What a PG0870-related protein from Bacteroides asks of a nanobody

The target is a PG0870-related protein from Bacteroides, and the sequence used here may be only one domain of it. The binder is a nanobody, a single antibody domain that reaches its target mainly through three variable loops, the CDRs. All structures and binding outcomes below were computed, not measured.

Target sequence: MEKEYRYSLDNRRGANFIHICPNCGKRKFKRYIDNTTMEYIAEDVGKCNRLIKCGFHKPPKVHFQEHPEEKTKRNELYRKKKATKIPN
Starting nanobody: QVQLQESGGGLVQAGGSLRLSCAASGSISRILFMTWYRQAPGKQREWVATMYRGGNTNYASSVEGRFTLSRDNAKNTVYLQMNSLKPEDTAVYYCNLYDNYNTYWGQGTQVTVSS

In silico complex, binder last:
């Protein structure tokens, strides 16, 4: 079964894919990707891997509550790209 | 619930300074970060600066070097010191607070910088 997530944590391995947590300052932060563009959403949109000592998690939903025009723009891109995907 | 109160806005000449305050009250034990946004008429809301619980700060490039965040934990208050103000800094400034579950917004405080 194919699952298609609009936004997901960047689970790629390697030092280039782990970032400085905006809350605790440790390099333990995974950022969310927009799977339509394959780009990060924003620098503070992600989840810190230090679950007990930090616990920081800013999901895309919170970011888009702050930036509703960005959500509208991304929804247009998603709809356009999905419309050009021929059913497989 | 969390209540936020901004203060410190006003009218100032270009080159002047203002200090904005954002005081938080209520159920504030799990605040993760507080953010200043600003919005000029007819424009998108713009991120200005963020202070995280751990004390780290981050600034928009348009204000870096001129604006400084600080806080008083005893008063649950974050300050935005705005120096070398320019007419393009004119906006309503909003305080925002996030606690891992909810966001909270203040009512905003007007900053007007005359040339």
């Amino acid at each position: 079964m194919e699952k298609e997530y609009r936004y997901s944590l960047d689970n790629r391995r390697g030092a280039n894919f782990i970032h400085i947590c905006p809350n605790c300052g440790k390099r333990k932060f995974k950022r969310y990707i927009d799977n339509t563009t394959m780009e990060y959403i924003a620098e503070d949109v992600g989840k810190c891997n230090r679950l007990i000592k930090c616990g920081f998690h800013k999901p895309p939903k919170v970011h888009f509550q702050e930036h509703p025009e960005e959500k509208t723009k991304r929804n247009e891109l998603y709809r356009k790209k999905k419309a050009t995907k021929i059913p497989n | 619930q969390v209540q936020l109160q901004e203060s410190g806005g006003g009218l100032v000449q270009a080159g002047g300074s203002l200090r904005l305050s954002c005081a938080a009250s209520g159920s504030i034990s799990r605040i993760l970060f507080m953010t200043w946004y600003r919005q000029a008429p007819g424009k998108q809301r713009e991120w200005v600066a963020t202070m995280y619980r751990g004390g780290n700060t981050n600034y928009a490039s348009s204000v870096e070097g001129r604006f400084t965040l600080s806080r008083d934990n005893a008063k649950n208050t974050v300050y935005l010191q705005m120096n070398s103000l320019k007419p393009e800094d004119t906006a309503v400034y909003y305080c925002n607070l996030y606690d891992n579950y909810n966001t909270y917004w203040g009512q905003g405080t007007q900053v007007t910088v005359s040339s």

Residues are numbered sequentially along each chain as shown, not by an antibody scheme.

In the starting model, the nanobody sat across several target loops and one helix. From its first CDR, L32 and F33 lay against the target's F56, with F33 also touching K58. In the second CDR, Y52 rested on the target's P22, N23 and F56, while the backbone of R53 hydrogen-bonded to N23. In the third, the side chains of Y98 and N100 reached the target's backbone around G55 and H57, and Y98 also lay against H57, K58 and V62. Framework residues Y37, R45 and W105 gathered around the target's E66. This was the first working design. Each round tried one or two replacements on the current working design, which changed only when a variant was predicted to bind better.

Round 1 tested Y98F, in the third CDR. The replacement was predicted to diminish binding, so the starting design was kept. Y98 had hydrogen-bonded through its side chain to the backbone of the target's H57 while lying against H57, K58 and V62. Phenylalanine keeps the ring but lacks the hydroxyl, so losing that polar contact probably mattered. The model gave no reliable placement for F98.

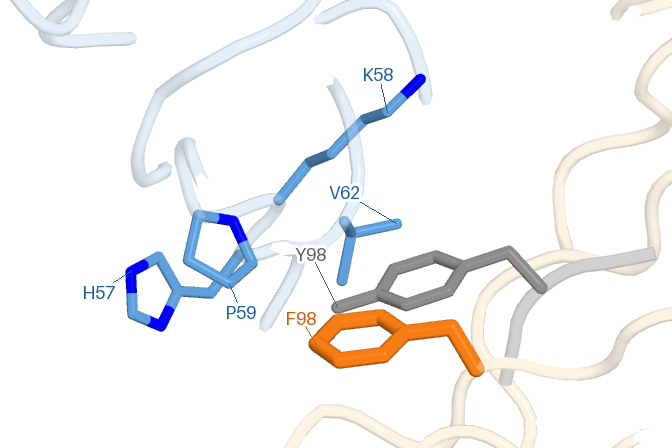
Y98F near the target's H57, K58, P59 and V62, with the old side chain in gray, the new one in orange and the target's residues in blue. The close-ups each come from a single predicted structure, whose polar contacts are dashed; only those that persist from model to model count as bonds in the text.

Round 2 tested Y52S, in the second CDR. This was a poorer predicted binder, and the working design stayed unchanged. Y52 had covered the target's P22, N23 and F56. Serine is small and has no ring, so it probably left much of that surface uncovered, although its own position could not be modelled with confidence.

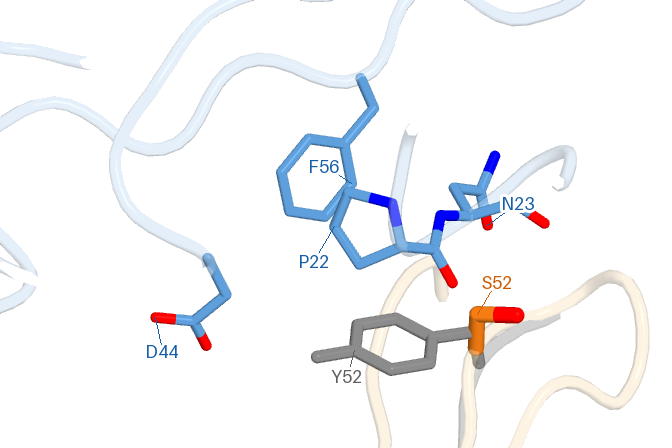
Y52S laid onto the earlier design's pose, near the target's P22, N23, D44 and F56.

Round 3 tested R53N, next door in the same loop. The replacement was predicted to be neutral and was not carried forward. R53 had met the target's N23 through its backbone, and N53 did the same, which probably explains why changing the side chain mattered so little. Some new hydrogen bonds appeared elsewhere, including one from the binder's T103 to the target's Q65, but they brought no predicted gain.

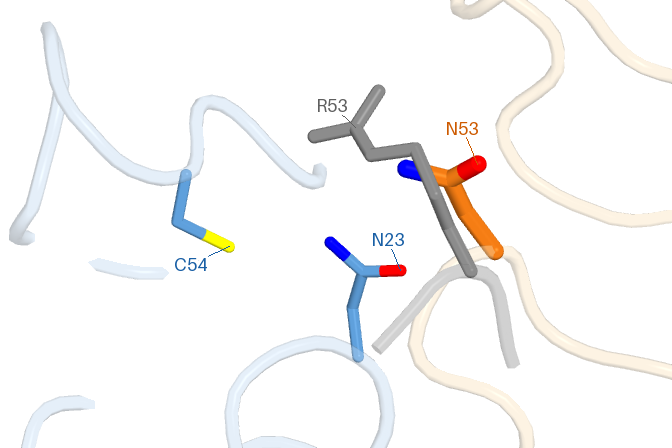
R53N near the target's N23 and C54.

Round 4 tested T35K/N56R, pairing a first-CDR position with one in the second CDR. Together they were predicted to boost binding, and both entered the working design. T35 had made no steady contact with the target, whereas K35 formed salt bridges with the target's D44 and E66, despite lying close to the like-charged K58. N56 had only grazed the loop from C21 to G25; R56 lay against N23 and G25, and its side chain hydrogen-bonded to the backbone of P22. The new charge pairing and longer reach are plausible reasons for the gain, but this round cannot divide the credit between them.

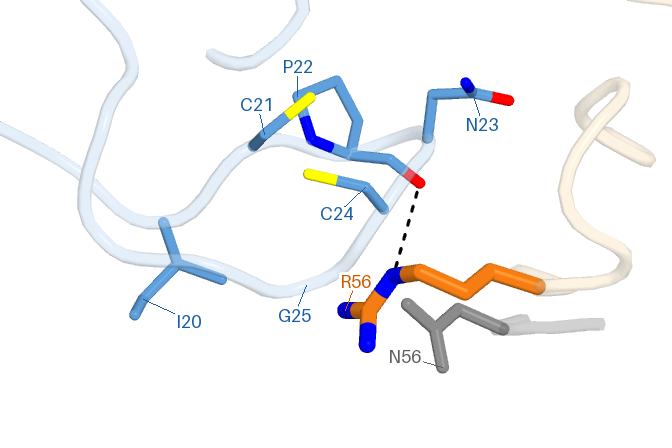
N56R near the target's I20, C21, P22, N23, C24 and G25.

Round 5 tested Y98W, returning to the third CDR. The modelled interaction became much weaker, and Y98 was retained. In the working design, Y98 now lay mainly against the target's V62, its earlier hydrogen bond to H57 no longer being present. Tryptophan is bulkier and has a different shape, so it may not have fitted the space, but no dependable pose was found to show this.

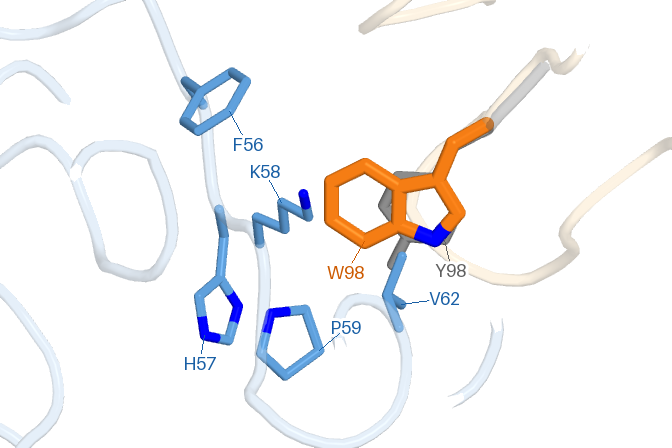
Y98W laid onto the earlier design's pose, near the target's F56, H57, K58, P59 and V62.

Round 6 tested Y52L, in the second CDR. The replacement was predicted to destabilize the complex strongly and was dropped. Y52 was by then touching the target's P22, N23, D44 and F56, with a hydrogen bond to D44. Leucine is greasy but has neither a ring nor a hydroxyl, so it probably could not replace that mixed contact. Its modelled position was uncertain.

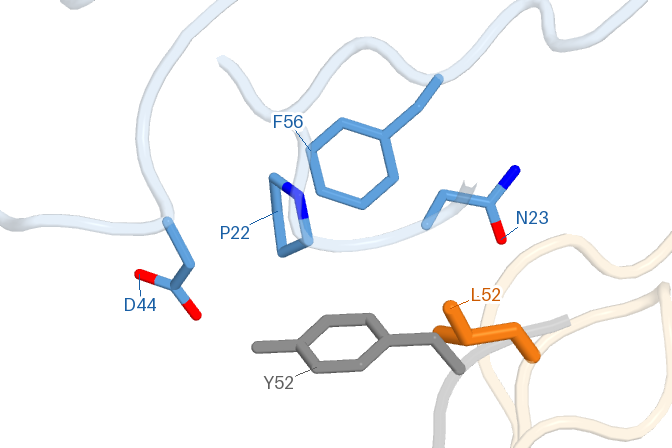
Y52L near the target's P22, N23, D44 and F56.

Round 7 tested R56Q, at a position altered in round 4. It was predicted to be deleterious, and R56 remained in place. The arginine side chain had hydrogen-bonded to the backbone of the target's P22 and lain against N23 and G25. Glutamine is shorter and uncharged, and probably held this loop less well; the model could not place it firmly. The result supports arginine over glutamine here, without settling how much N56R had contributed in round 4.

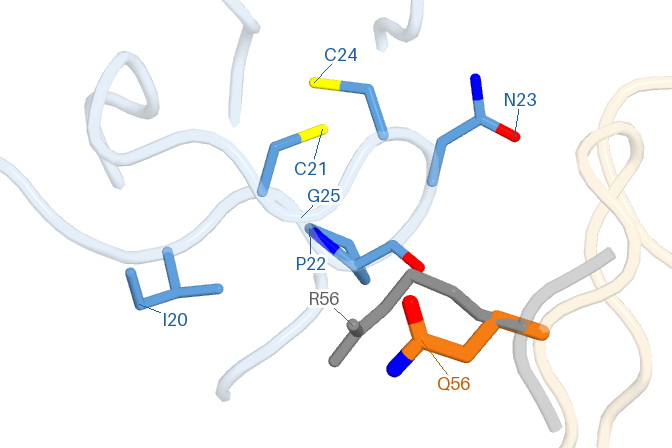
R56Q laid onto the earlier design's pose, near the target's I20, C21, P22, N23, C24 and G25.

Round 8 tested T103I, late in the third CDR. This was a better predicted binder, and I103 joined the working design. T103 had hydrogen-bonded to the target's Q65; I103 gave that up and lay against V62 and E66 instead. Isoleucine's larger, greasier side chain probably suited V62 in particular. The binder's N96 also gained a hydrogen bond to E66.

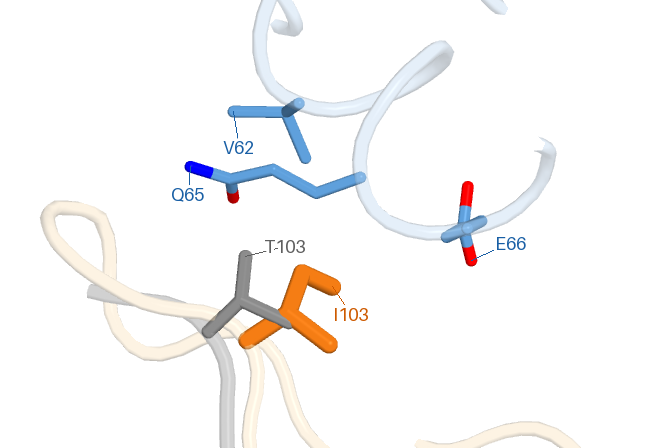
T103I near the target's V62, Q65 and E66.

Round 9 tested Y52H, another change to the second-CDR tyrosine. Predicted binding fell sharply, and Y52 was kept. The tyrosine was still touching the target's P22, N23, D44 and F56 and hydrogen-bonding to D44. Histidine has a ring, but a smaller and more polar one, which probably covered this patch less well. No trustworthy pose emerged for it.

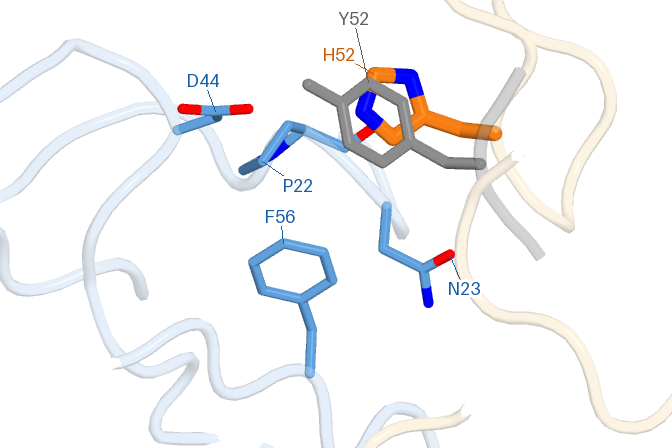
Y52H near the target's P22, N23, D44 and F56.

Round 10 tested L32F/N96R, joining a first-CDR change to one in the third CDR. The pair was predicted to be strongly deleterious, and neither replacement was carried forward. L32 had only grazed the target's F56 and H57, while N96 had hydrogen-bonded to E66. Neither new side chain settled into a reliable position, so the contacts do not show which replacement did the harm.

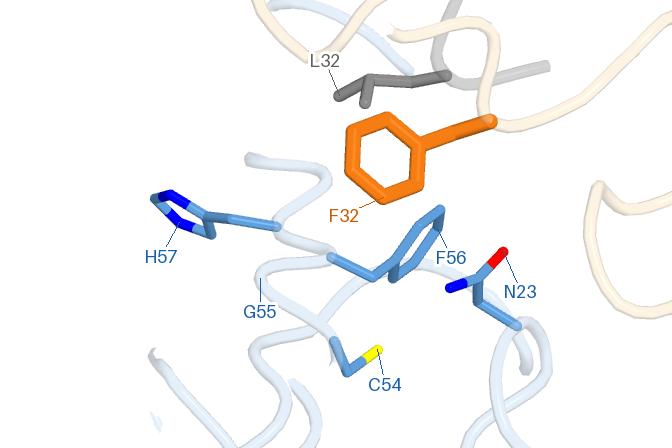
L32F near the target's N23, C54, G55, F56 and H57.

Round 11 tested G54S, in the second CDR. It was predicted to stabilize the complex, and S54 was carried forward. The backbone of G54 already hydrogen-bonded to the target's N23. S54 kept that bond, while its side chain added hydrogen bonds to both the backbone and the side chain of N23. Glycine has no side chain to offer, so the added hydroxyl is a likely reason for the gain, even though Y52 lost its packing against D44.

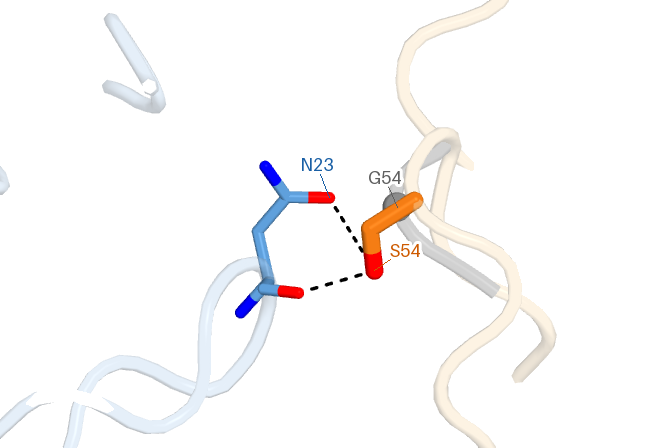
G54S near the target's N23.

Round 12 tested D99W, in the third CDR. The modelled interaction got stronger, and W99 entered the working design. Neither D99 nor W99 made a steady contact with the target, so direct contact does not explain the gain. Nearby, Y98 regained its side-chain hydrogen bond to the backbone of H57 and its packing against K58, and Y101 gained a hydrogen bond to H57. The replacement may have helped by shifting the loop, but that remains a guess.

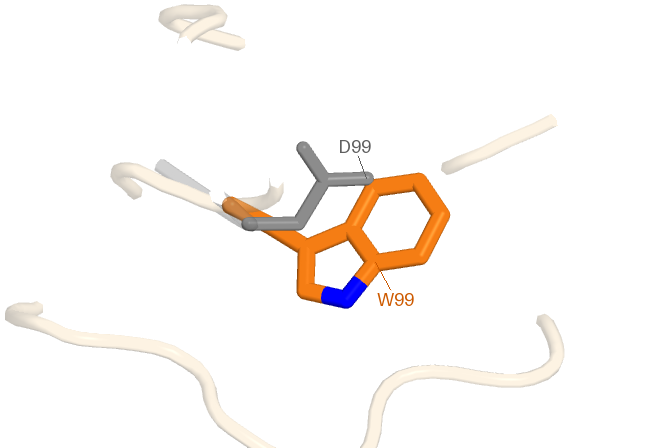
D99W, with no target residue close enough to be drawn.

Round 13 tested F33N/I103N, one change in the first CDR and one in the third. The double variant was a far poorer predicted binder, so F33 and I103 both stayed. F33 had lain against the target's F56 and K58. I103 had covered V62, Q65 and E66, with its backbone hydrogen-bonding to Q65. Asparagine is more polar than either original residue and probably a weaker match for these contacts, but the pair does not reveal which loss weighed more. Neither asparagine could be placed with confidence.

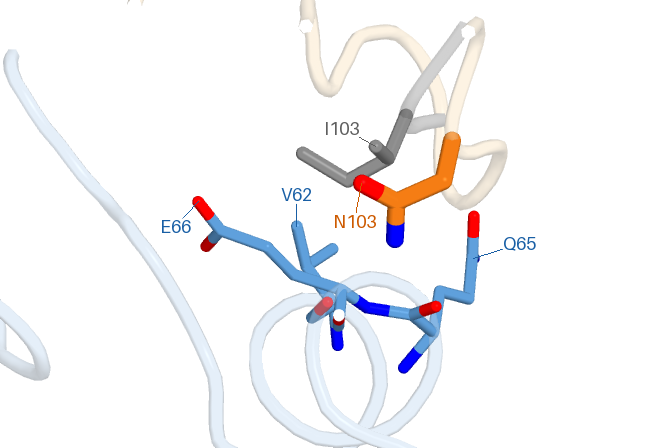
I103N laid onto the earlier design's pose, near the target's V62, Q65 and E66.

Round 14 tested N96K, in the third CDR. Binding was predicted to weaken greatly, and N96 was kept. On paper the swap looks sensible, since K96 formed a salt bridge with the target's E66 where N96 had made a hydrogen bond. Yet K35 lost its packing against E66, and Y37 lost both its hydrogen bond to E66 and its packing against H67. A second lysine at E66 probably crowded and repelled the positive charge already there.

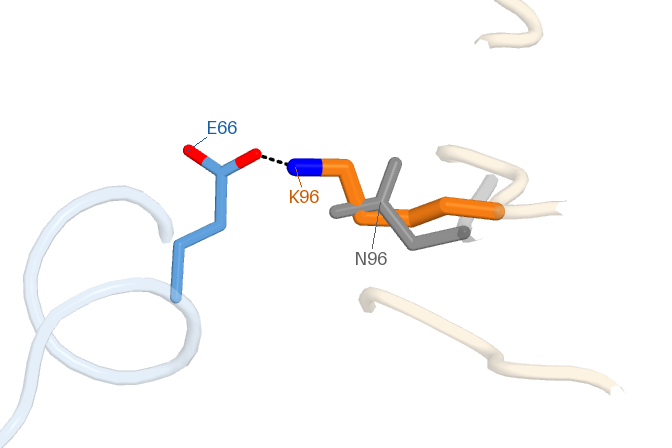
N96K near the target's E66.

Round 15 tested I103H, this time changing position 103 alone. It was predicted to be highly deleterious, and I103 remained. The isoleucine had been covering the target's V62, Q65 and E66 while its backbone hydrogen-bonded to Q65. Histidine is more polar and probably a poorer partner for V62, though its modelled placement was unclear. This result shows that a change at 103 can be costly by itself.

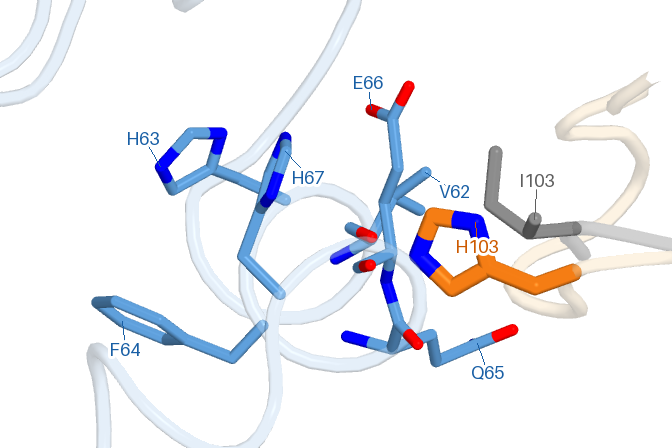
I103H laid onto the earlier design's pose, near the target's V62, H63, F64, Q65, E66 and H67.

Round 16 tested N96I, again in the third CDR. Predicted binding was essentially unchanged, and N96 was retained. I96 exchanged the hydrogen bond to the target's E66 for packing against it. R45 lost its side-chain hydrogen bond to the backbone of E66, and W105 lost its packing there, so the new contact may have offset those losses. Unlike lysine, isoleucine brought no extra charge.

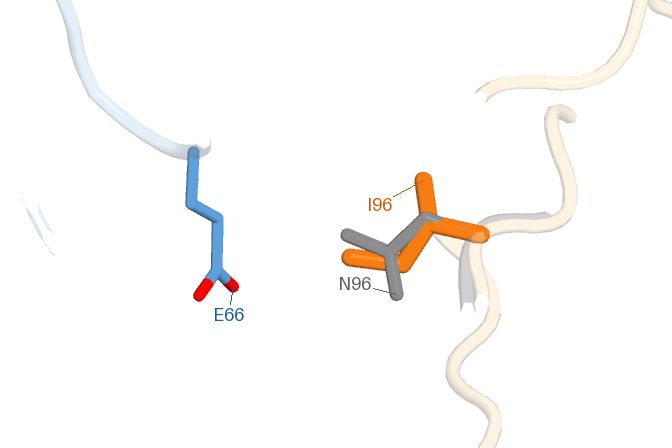
N96I near the target's E66.

Round 17 tested Y52W, in the second CDR. The variant was predicted to bind about as well as the working design, which was left as it was. Y52 had lain against the target's P22, N23 and F56; W52 covered all three and also touched D44. Another large aromatic side chain could evidently fill this role in the model, though the extra contact brought no predicted advantage.

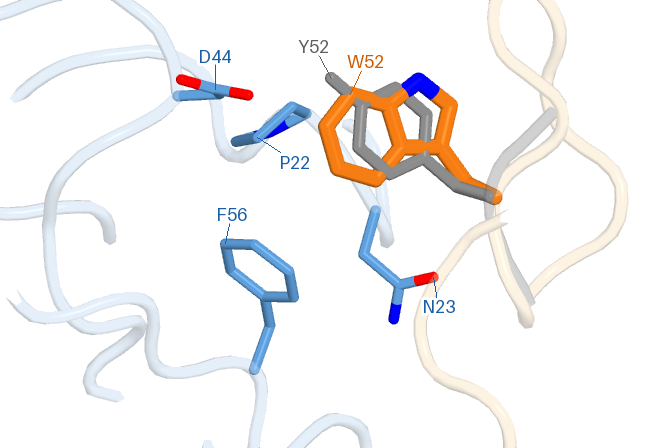
Y52W near the target's P22, N23, D44 and F56.

Round 18 tested Y52N, at the same position. It was predicted to weaken binding severely, and Y52 was kept. N52 hydrogen-bonded through its side chain to the backbone of the target's P22 and N23, but no longer lay against P22 or F56. S54 also lost two of its hydrogen bonds to N23, and F33 its packing against K58. The smaller, polar side chain probably could not make up for the lost aromatic surface.

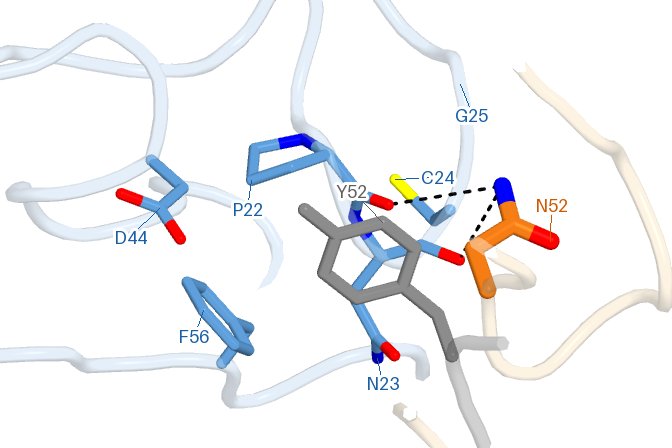
Y52N near the target's P22, N23, C24, G25, D44 and F56.

The best design overall was therefore the one reached in round 12, carrying T35K, N56R, T103I, G54S and D99W. Its predicted binding was far better than that of the starting nanobody.

Final nanobody: QVQLQESGGGLVQAGGSLRLSCAASGSISRILFMKWYRQAPGKQREWVATMYRSGRTNYASSVEGRFTLSRDNAKNTVYLQMNSLKPEDTAVYYCNLYWNYNIYWGQGTQVTVSS

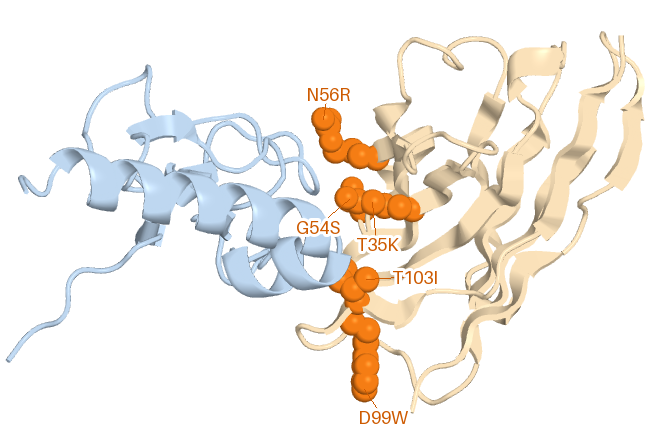
The whole final complex, with the target in pale blue, the binder in pale orange and the side chains that differ from the start as orange spheres.

What, then, does this target want from a binder? At position 52, the predictions favor a large aromatic side chain over the target's P22, N23 and F56: tyrosine and tryptophan performed alike, while serine, leucine, histidine and asparagine all did worse. Position 98 favors tyrosine itself, since removing its hydroxyl and enlarging its ring system were both predicted to hurt.

Around the target's N23, small polar contacts and a long basic side chain work together. Serine at 54 was favored over glycine, and arginine at 56 over glutamine. At 53 the backbone makes the lasting contact, so the side chain can vary, at least to asparagine.

Near the target's V62 and E66, position 103 favors greasy isoleucine over threonine or histidine; asparagine also fared badly, but only alongside F33N. Lysine at 35 can pair with the target's acidic D44 and E66, though its gain came together with N56R. More positive charge is not automatically better: at 96, asparagine and isoleucine were equivalent, lysine was strongly disfavored, and arginine failed only in company with L32F. Tryptophan at 99 was favored for reasons the contacts do not settle.

The things to avoid are small or strongly polar replacements at 52, polar ones at 103, and extra lysines crowded around E66. F33 makes contacts worth preserving, but its own contribution was never isolated.